# Designing a minibinder against bacterial cytidine deaminase

The target is a bacterial cytidine deaminase, an enzyme that converts cytidine to uridine.

Target sequence: MARALELARGALAAGEPPFGALVVAPDGAILAEATDEVNGRRDMTWHAEVGAVRRACAAAGPDLRGTTLYTTVEPCPMCFTAAWLARVSRVVFGCTMQEVTRATGGAQRELVVAAAWMNARSGAPLDLLGGVLGARCLELFRGR

Starting binder: SLFEKFLKLFKGAEGEGEIEKAMEKMAEEAEKNNGTLRAASLEEEHIVVRAIFYFQKQGKLEKAAAIQKAMNEELEKFYDAMQ

Predicted starting complex, target first:
């Protein structure tokens, strides 16, 4: 999570939303890293999680069983679906979409459908853990 | 240290079944030694995260929460020191 948070700070400095993500192999090796690139690419789907999953799939094949996605903010429905389709085994996140919406007064538009709610209904739930460095991840959104 | 011992077990495992056995052994050693799993690096964090999920699946939710709290405290110190 600390590495994902560093990526998110770099995105913020580059004029992107402060989102960072990485995919980690079962042994802890980094397979892929990504940040939001929505502004730089002029593509609202260029989320950190999608970028990390795409790069990990390119590096290790489309099946990511055994891997862990670390991401600074609770994955939105699009990003959760990308990880789930790739068969990512574990998703670990910092702060929630609801916390970001509150901290930005709605300026950061989040589709607040809880990842845990989707996961429970997916038919093939992955391991999901939130609140890892949550306060530090959320601080990137204060005053945005 | 206890963490160095766990790193060796984890890195020595080659398959998912061996990784799961390493997690079981780490959990037993942590309880036996009254040890707290703490993380200061990505490699250590990843192992502690795997242990948190292991305890959750065992129904040991209070233990998993305690481990996560300790991990968060160490990660915050590590991150703040990098700033």

The site on the target spans strands bearing Tyr70, Arg90, Val92, Asp127 and Leu129, loops around Pro26 and Leu133, and helices bearing Arg3, Glu6, Arg9 and Arg136. The binder meets it with helices 3 and 4. All structures here are modeled, and the changes in binding are estimates that no experiment has tested.

Each candidate modifies the current lead, initially the starting binder. Below, residues belong to the binder unless marked as the target's.

## Lys57His

What happens when histidine replaces Lys57 in helix 3?

Prediction: Computed binding holds about level, so the current lead stays. The salt bridge to target Asp127 becomes a hydrogen bond, suggesting that either polar partner suits this carboxylate.

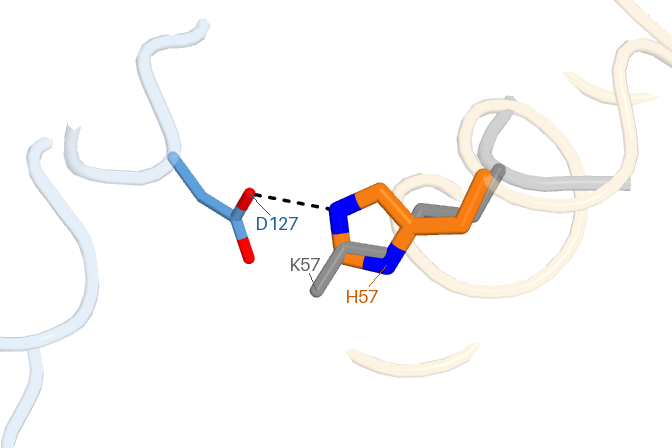
Lys57His beside target Asp127, with the old side chain gray, the new one orange and target residues blue. In every panel, a dashed line is a polar contact in that particular model; the text goes by what most predictions agree on, which may be fewer bonds.

## Phe78Met

How does Phe78Met in helix 4 fare?

Prediction: Computed binding hardly moves, and Phe78 remains. Methionine gives up the ring's contact with target Ala2, which apparently contributes little.

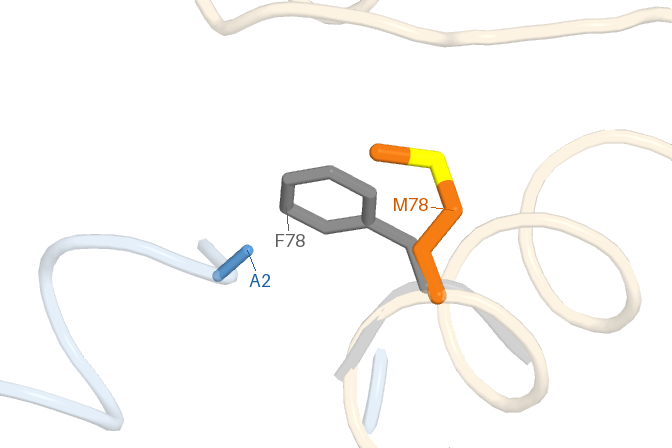
Phe78Met with target Ala2.

## Ile52Lys, Phe53Ile and Tyr79Asn

What follows from Ile52Lys and Phe53Ile in helix 3, plus Tyr79Asn in helix 4?

Prediction: Computed binding goes down sharply, and the candidate is dropped. Previously, Ile52 touches target Leu129, Phe53 lies across the target's strands, and Tyr79 hydrogen-bonds to target Arg9. The candidate cannot be placed reliably. Losing aromatic surface and putting charge beside a leucine are plausible costs, but cannot be separated.

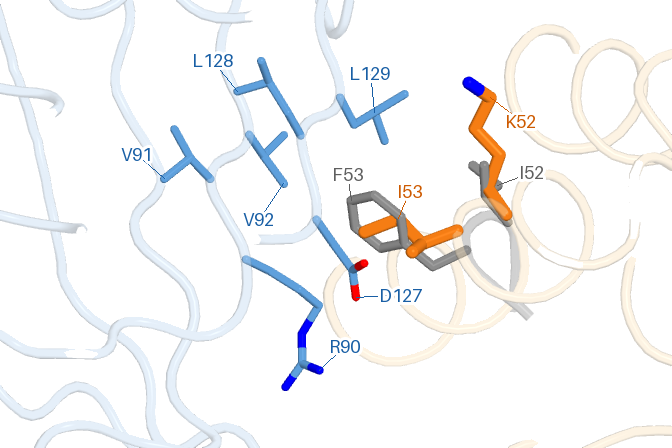
Phe53Ile and Ile52Lys with target Arg90, Val92, Asp127 and Leu129.

## Met26Val

Does Met26Val in helix 2 make a difference?

Prediction: Computed binding is essentially unchanged, and Met26 stays. Neither side chain makes lasting contact with the target.

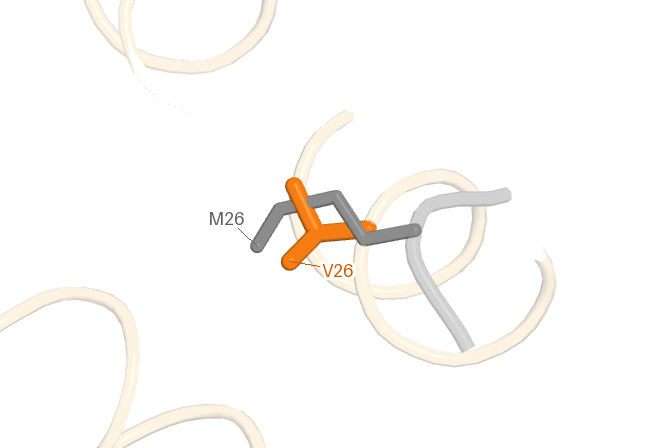
Met26Val, with no target residue near enough to draw.

## Ile52Trp

What does Ile52Trp do in helix 3?

Prediction: Computed binding goes down, so isoleucine stays. Both residues touch target Leu129, but with tryptophan present, Gln68 loses its contact with that leucine. The bulky ring may crowd this patch, outweighing a new salt bridge from Glu76 to target Arg136.

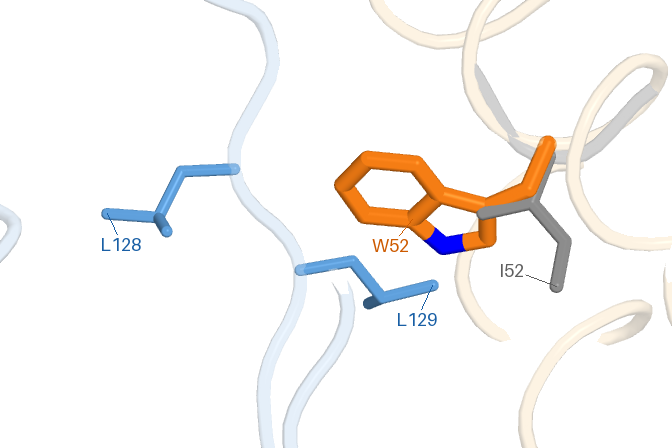
Ile52Trp with target Leu128 and Leu129.

## Ser41Ala, Gln56Arg and Glu73Lys

How do Ser41Ala and Gln56Arg in helix 3 combine with Glu73Lys in helix 4?

Prediction: Computed binding goes up, making this the current lead. Gln56 only grazes target Leu129, whereas arginine hydrogen-bonds to the backbone of target Leu128. Positions 41 and 73 have no stable target contact before or after. The new bond is a tempting explanation, but this candidate does not isolate it.

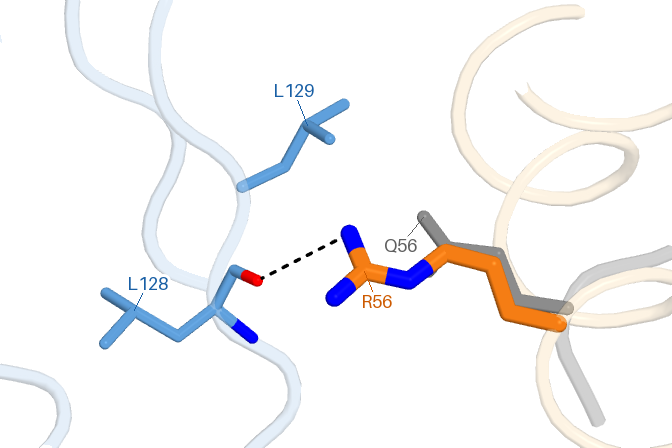
Gln56Arg with target Leu128 and Leu129.

## Arg56Gln

What if Arg56Gln alone restores the original glutamine?

Prediction: Computed binding goes up again, and the reversal is kept. The bond to target Leu128 disappears, leaving a glancing contact with target Leu129. Perhaps that bond does not repay the cost of immobilizing and desolvating arginine. The earlier gain evidently comes from Ala41, Lys73 or both.

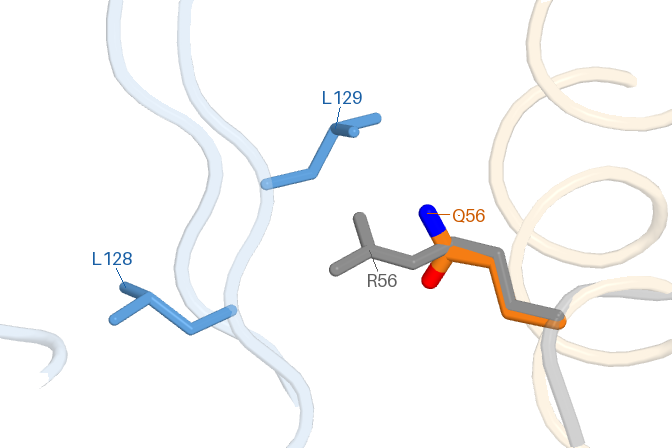
Arg56Gln with target Leu128 and Leu129.

## Met23Val, Lys57His, Gln68Glu and Glu74His

What comes of Met23Val in helix 2, Lys57His in helix 3, and Gln68Glu and Glu74His in helix 4?

Prediction: Together they send computed binding up, and all carry forward. His57 trades the salt bridge to target Asp127 for a hydrogen bond. Glu68 still touches target Leu129 but lacks glutamine's bond to the backbone of target Gly130. Positions 23 and 74 remain without steady target partners, and Asn72 loses its hydrogen bonds to the target's backbone. These contacts do not explain the gain.

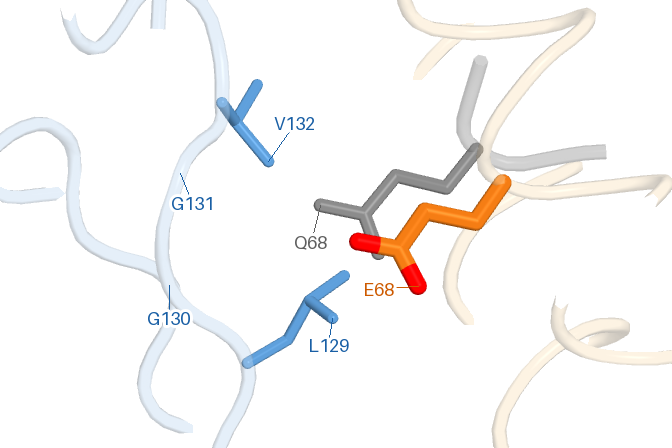
Gln68Glu with target Leu129, Gly130, Gly131 and Val132.

## His57Lys, Glu68Gln, Lys73Glu and His74Glu

What is the effect of the reversals His57Lys, Glu68Gln, Lys73Glu and His74Glu?

Prediction: Computed binding goes far down, and the current lead stands. Yet Lys57 regains its salt bridge to target Asp127, and Gln68 its bond to target Gly130. Positions 73 and 74 still lack stable target contacts, so any cost of their glutamates may arise through overall charge or helix stability.

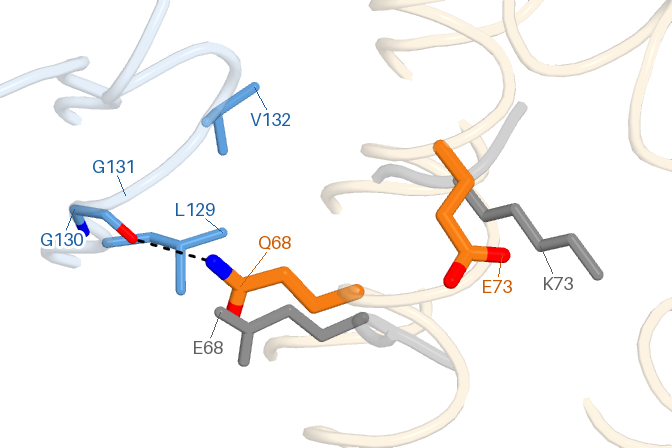
Glu68Gln and Lys73Glu with target Leu129 through Val132.

## Val49Leu, Arg50Trp, Phe53Met and Glu68His

How does the binder respond to Val49Leu, Arg50Trp and Phe53Met in helix 3, with Glu68His in helix 4?

Prediction: This set takes computed binding steeply down and is discarded. In the current lead, Val49 meets target Val92, Arg50 meets target Arg90, and Phe53 and Glu68 share target Leu129. The candidate's bound arrangement is uncertain. Reshaping this face may spoil its fit against the strands, even with hydrophobic replacements.

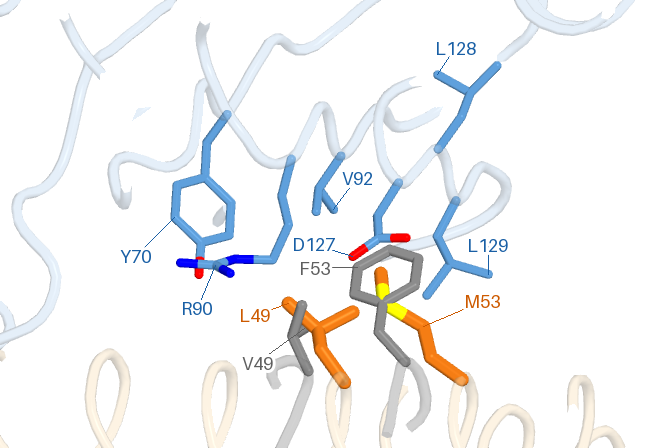
Phe53Met and Val49Leu with target Tyr70, Arg90, Val92 and Leu129.

## Glu45Arg, Val49Glu, Phe53Leu and Glu76Ser

What about Glu45Arg, Val49Glu and Phe53Leu in helix 3, with Glu76Ser in helix 4?

Prediction: Computed binding goes down heavily, and none is kept. No dependable complex emerges. Possible causes include disturbing Glu45's hydrogen bond to the backbone of target Met1, placing charge against target Val92, removing the Phe53 ring, and losing Glu76's salt bridge to target Arg136.

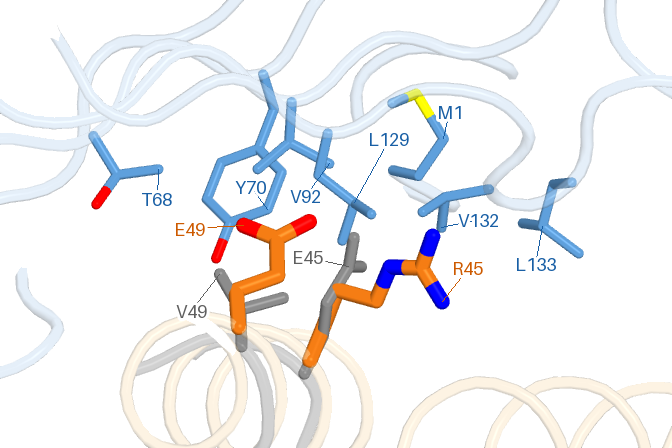
Glu45Arg and Val49Glu laid onto the earlier design's pose, with target Met1, Tyr70 and Val92.

## Arg38Ser

Where does Arg38Ser in helix 3 take the design?

Prediction: Computed binding goes up, and this becomes the current lead. Arg38 forms a salt bridge with target Glu6 but also sits against the positive target Arg3. Small, neutral serine hydrogen-bonds to the same glutamate, probably relieving repulsion. Elsewhere, Leu42 regains contact with target Leu22.

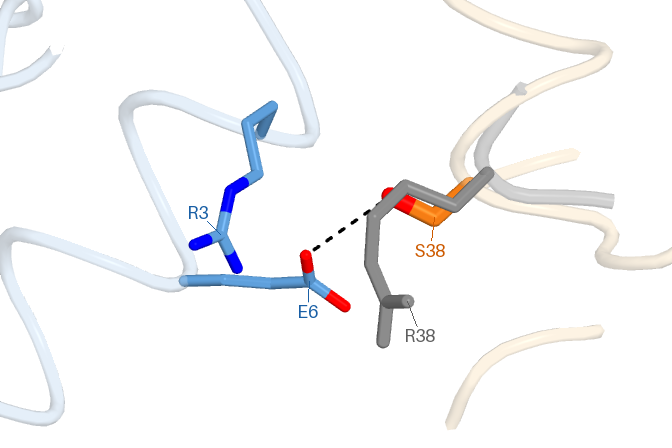
Arg38Ser with target Arg3 and Glu6.

## Glu43Gln

What results from Glu43Gln in helix 3?

Prediction: Computed binding goes down a long way, so Glu43 stays. Neither residue steadily touches the target. Elsewhere, His46 loses its bond to target Ala25 and Glu76 its salt bridge to target Arg136, while other contacts form. The effect seems indirect, and its size is unexplained.

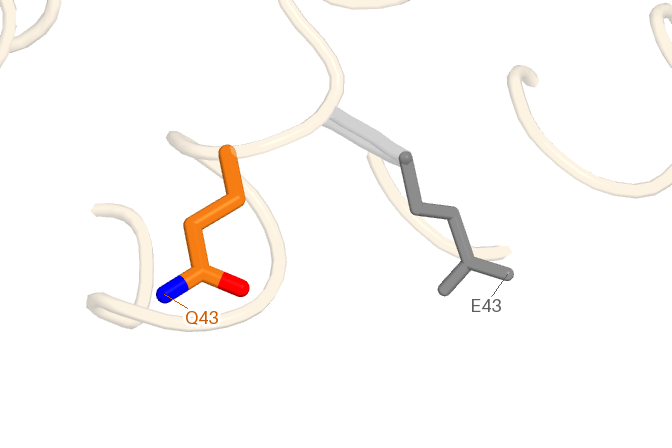
Glu43Gln, with the old binder laid onto the new pose and no target residue near enough to draw.

## Ala70Val

Does Ala70Val in helix 4 change anything?

Prediction: Computed binding stays about the same, and alanine remains. Neither residue engages the target, and an added bond from His46 to target Tyr70 brings no evident benefit.

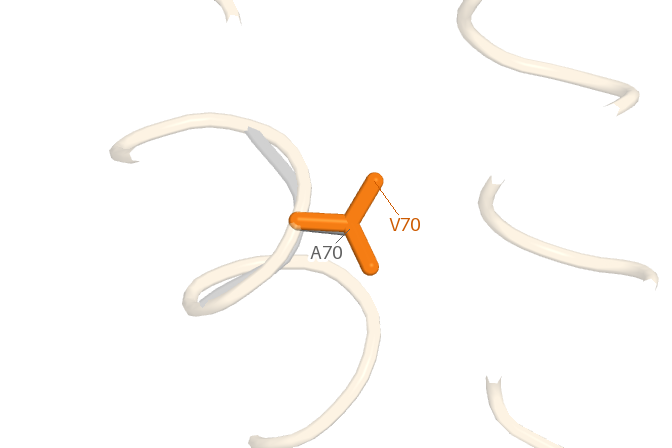
Ala70Val, with no target residue close enough to show.

## Glu24Gln, His46Asn and His57Arg

How does Glu24Gln in helix 2 fare alongside His46Asn and His57Arg in helix 3?

Prediction: Computed binding goes down, leaving the current lead in place. His46 nestles against target Val24, Pro26 and Gly28 and bonds to the backbone of target Ala25 and Pro26. Asparagine keeps only the bond to target Pro26. Arg57 turns the hydrogen bond with target Asp127 into a salt bridge, and position 24 stays off the interface. Losing the His46 ring is a plausible cause, though not isolated.

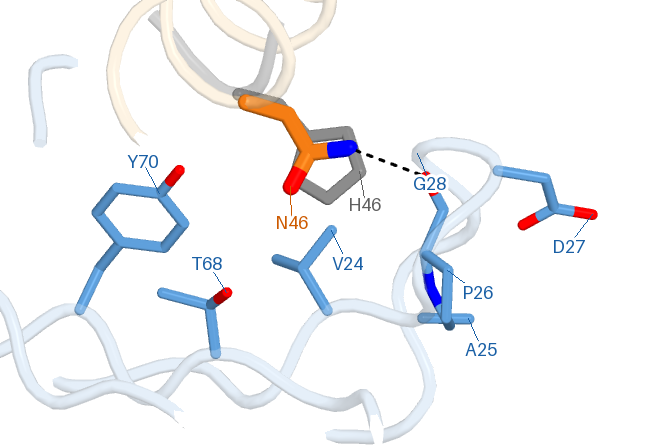
His46Asn with target Val24 through Gly28, Thr68 and Tyr70.

## Ser38Tyr, Asn72Ser and Tyr79Gln

What happens with Ser38Tyr in helix 3, plus Asn72Ser and Tyr79Gln in helix 4?

Prediction: Computed binding goes down markedly, and the candidate is set aside. Tyr38 keeps the bond to target Glu6 and adds contact with target Ala2. Ser72 loses only faint contacts, while Gln79 retains tyrosine's partners, including target Arg9. Glutamine may cover them less fully, but the contacts leave so large a drop unexplained.

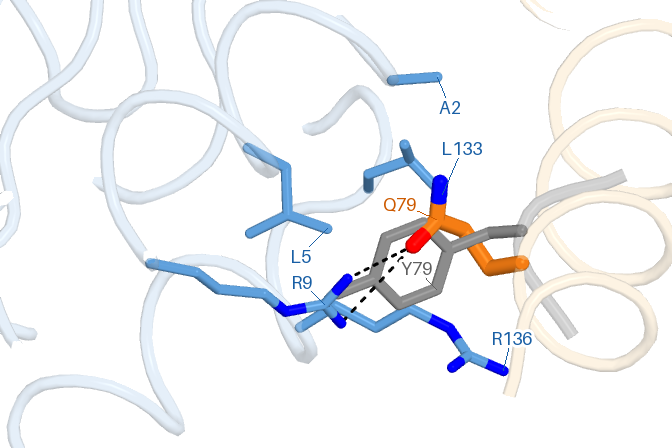
Tyr79Gln with target Leu5, Arg9, Leu133 and Arg136.

## What this target wants from a binder

The best design is the Arg38Ser candidate, which also carries Met23Val, Ser41Ala, Lys57His, Gln68Glu, Glu73Lys and Glu74His. Its computed binding is far above the starting binder's, and its interface is modeled with confidence.

Final binder: SLFEKFLKLFKGAEGEGEIEKAVEKMAEEAEKNNGTLSAAALEEEHIVVRAIFYFQHQGKLEKAAAIEKAMNKHLEKFYDAMQ

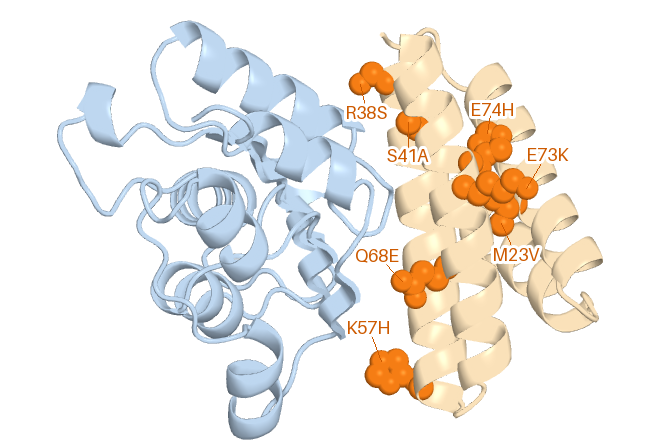
The final complex, with the target pale blue, the binder pale orange and side chains that differ from the start as orange spheres.

On helix 3, the predictions favor hydrophobic Leu42 and Val49 and aromatic Phe53 against the target's strands, Glu45 at its amino terminus, and His46 for both packing and backbone bonds around target Pro26. Position 38 suits a small, neutral hydrogen-bonding residue, while position 57 accepts histidine or lysine opposite target Asp127.

On helix 4, they favor Leu75 and Tyr79 against target Leu133, with acidic Glu76 and Asp80 pairing with target Arg136. Most of these interface preferences are inferred from contacts or grouped substitutions. Away from the interface, the predictions favor keeping Glu43 and the combination of Ala41, Lys73 and His74.

They disfavor tryptophan at 52, arginine at 38 or 56, and combined substitutions that remove Phe53 or Tyr79. An extra hydrogen bond or salt bridge does not by itself mean that computed binding goes up.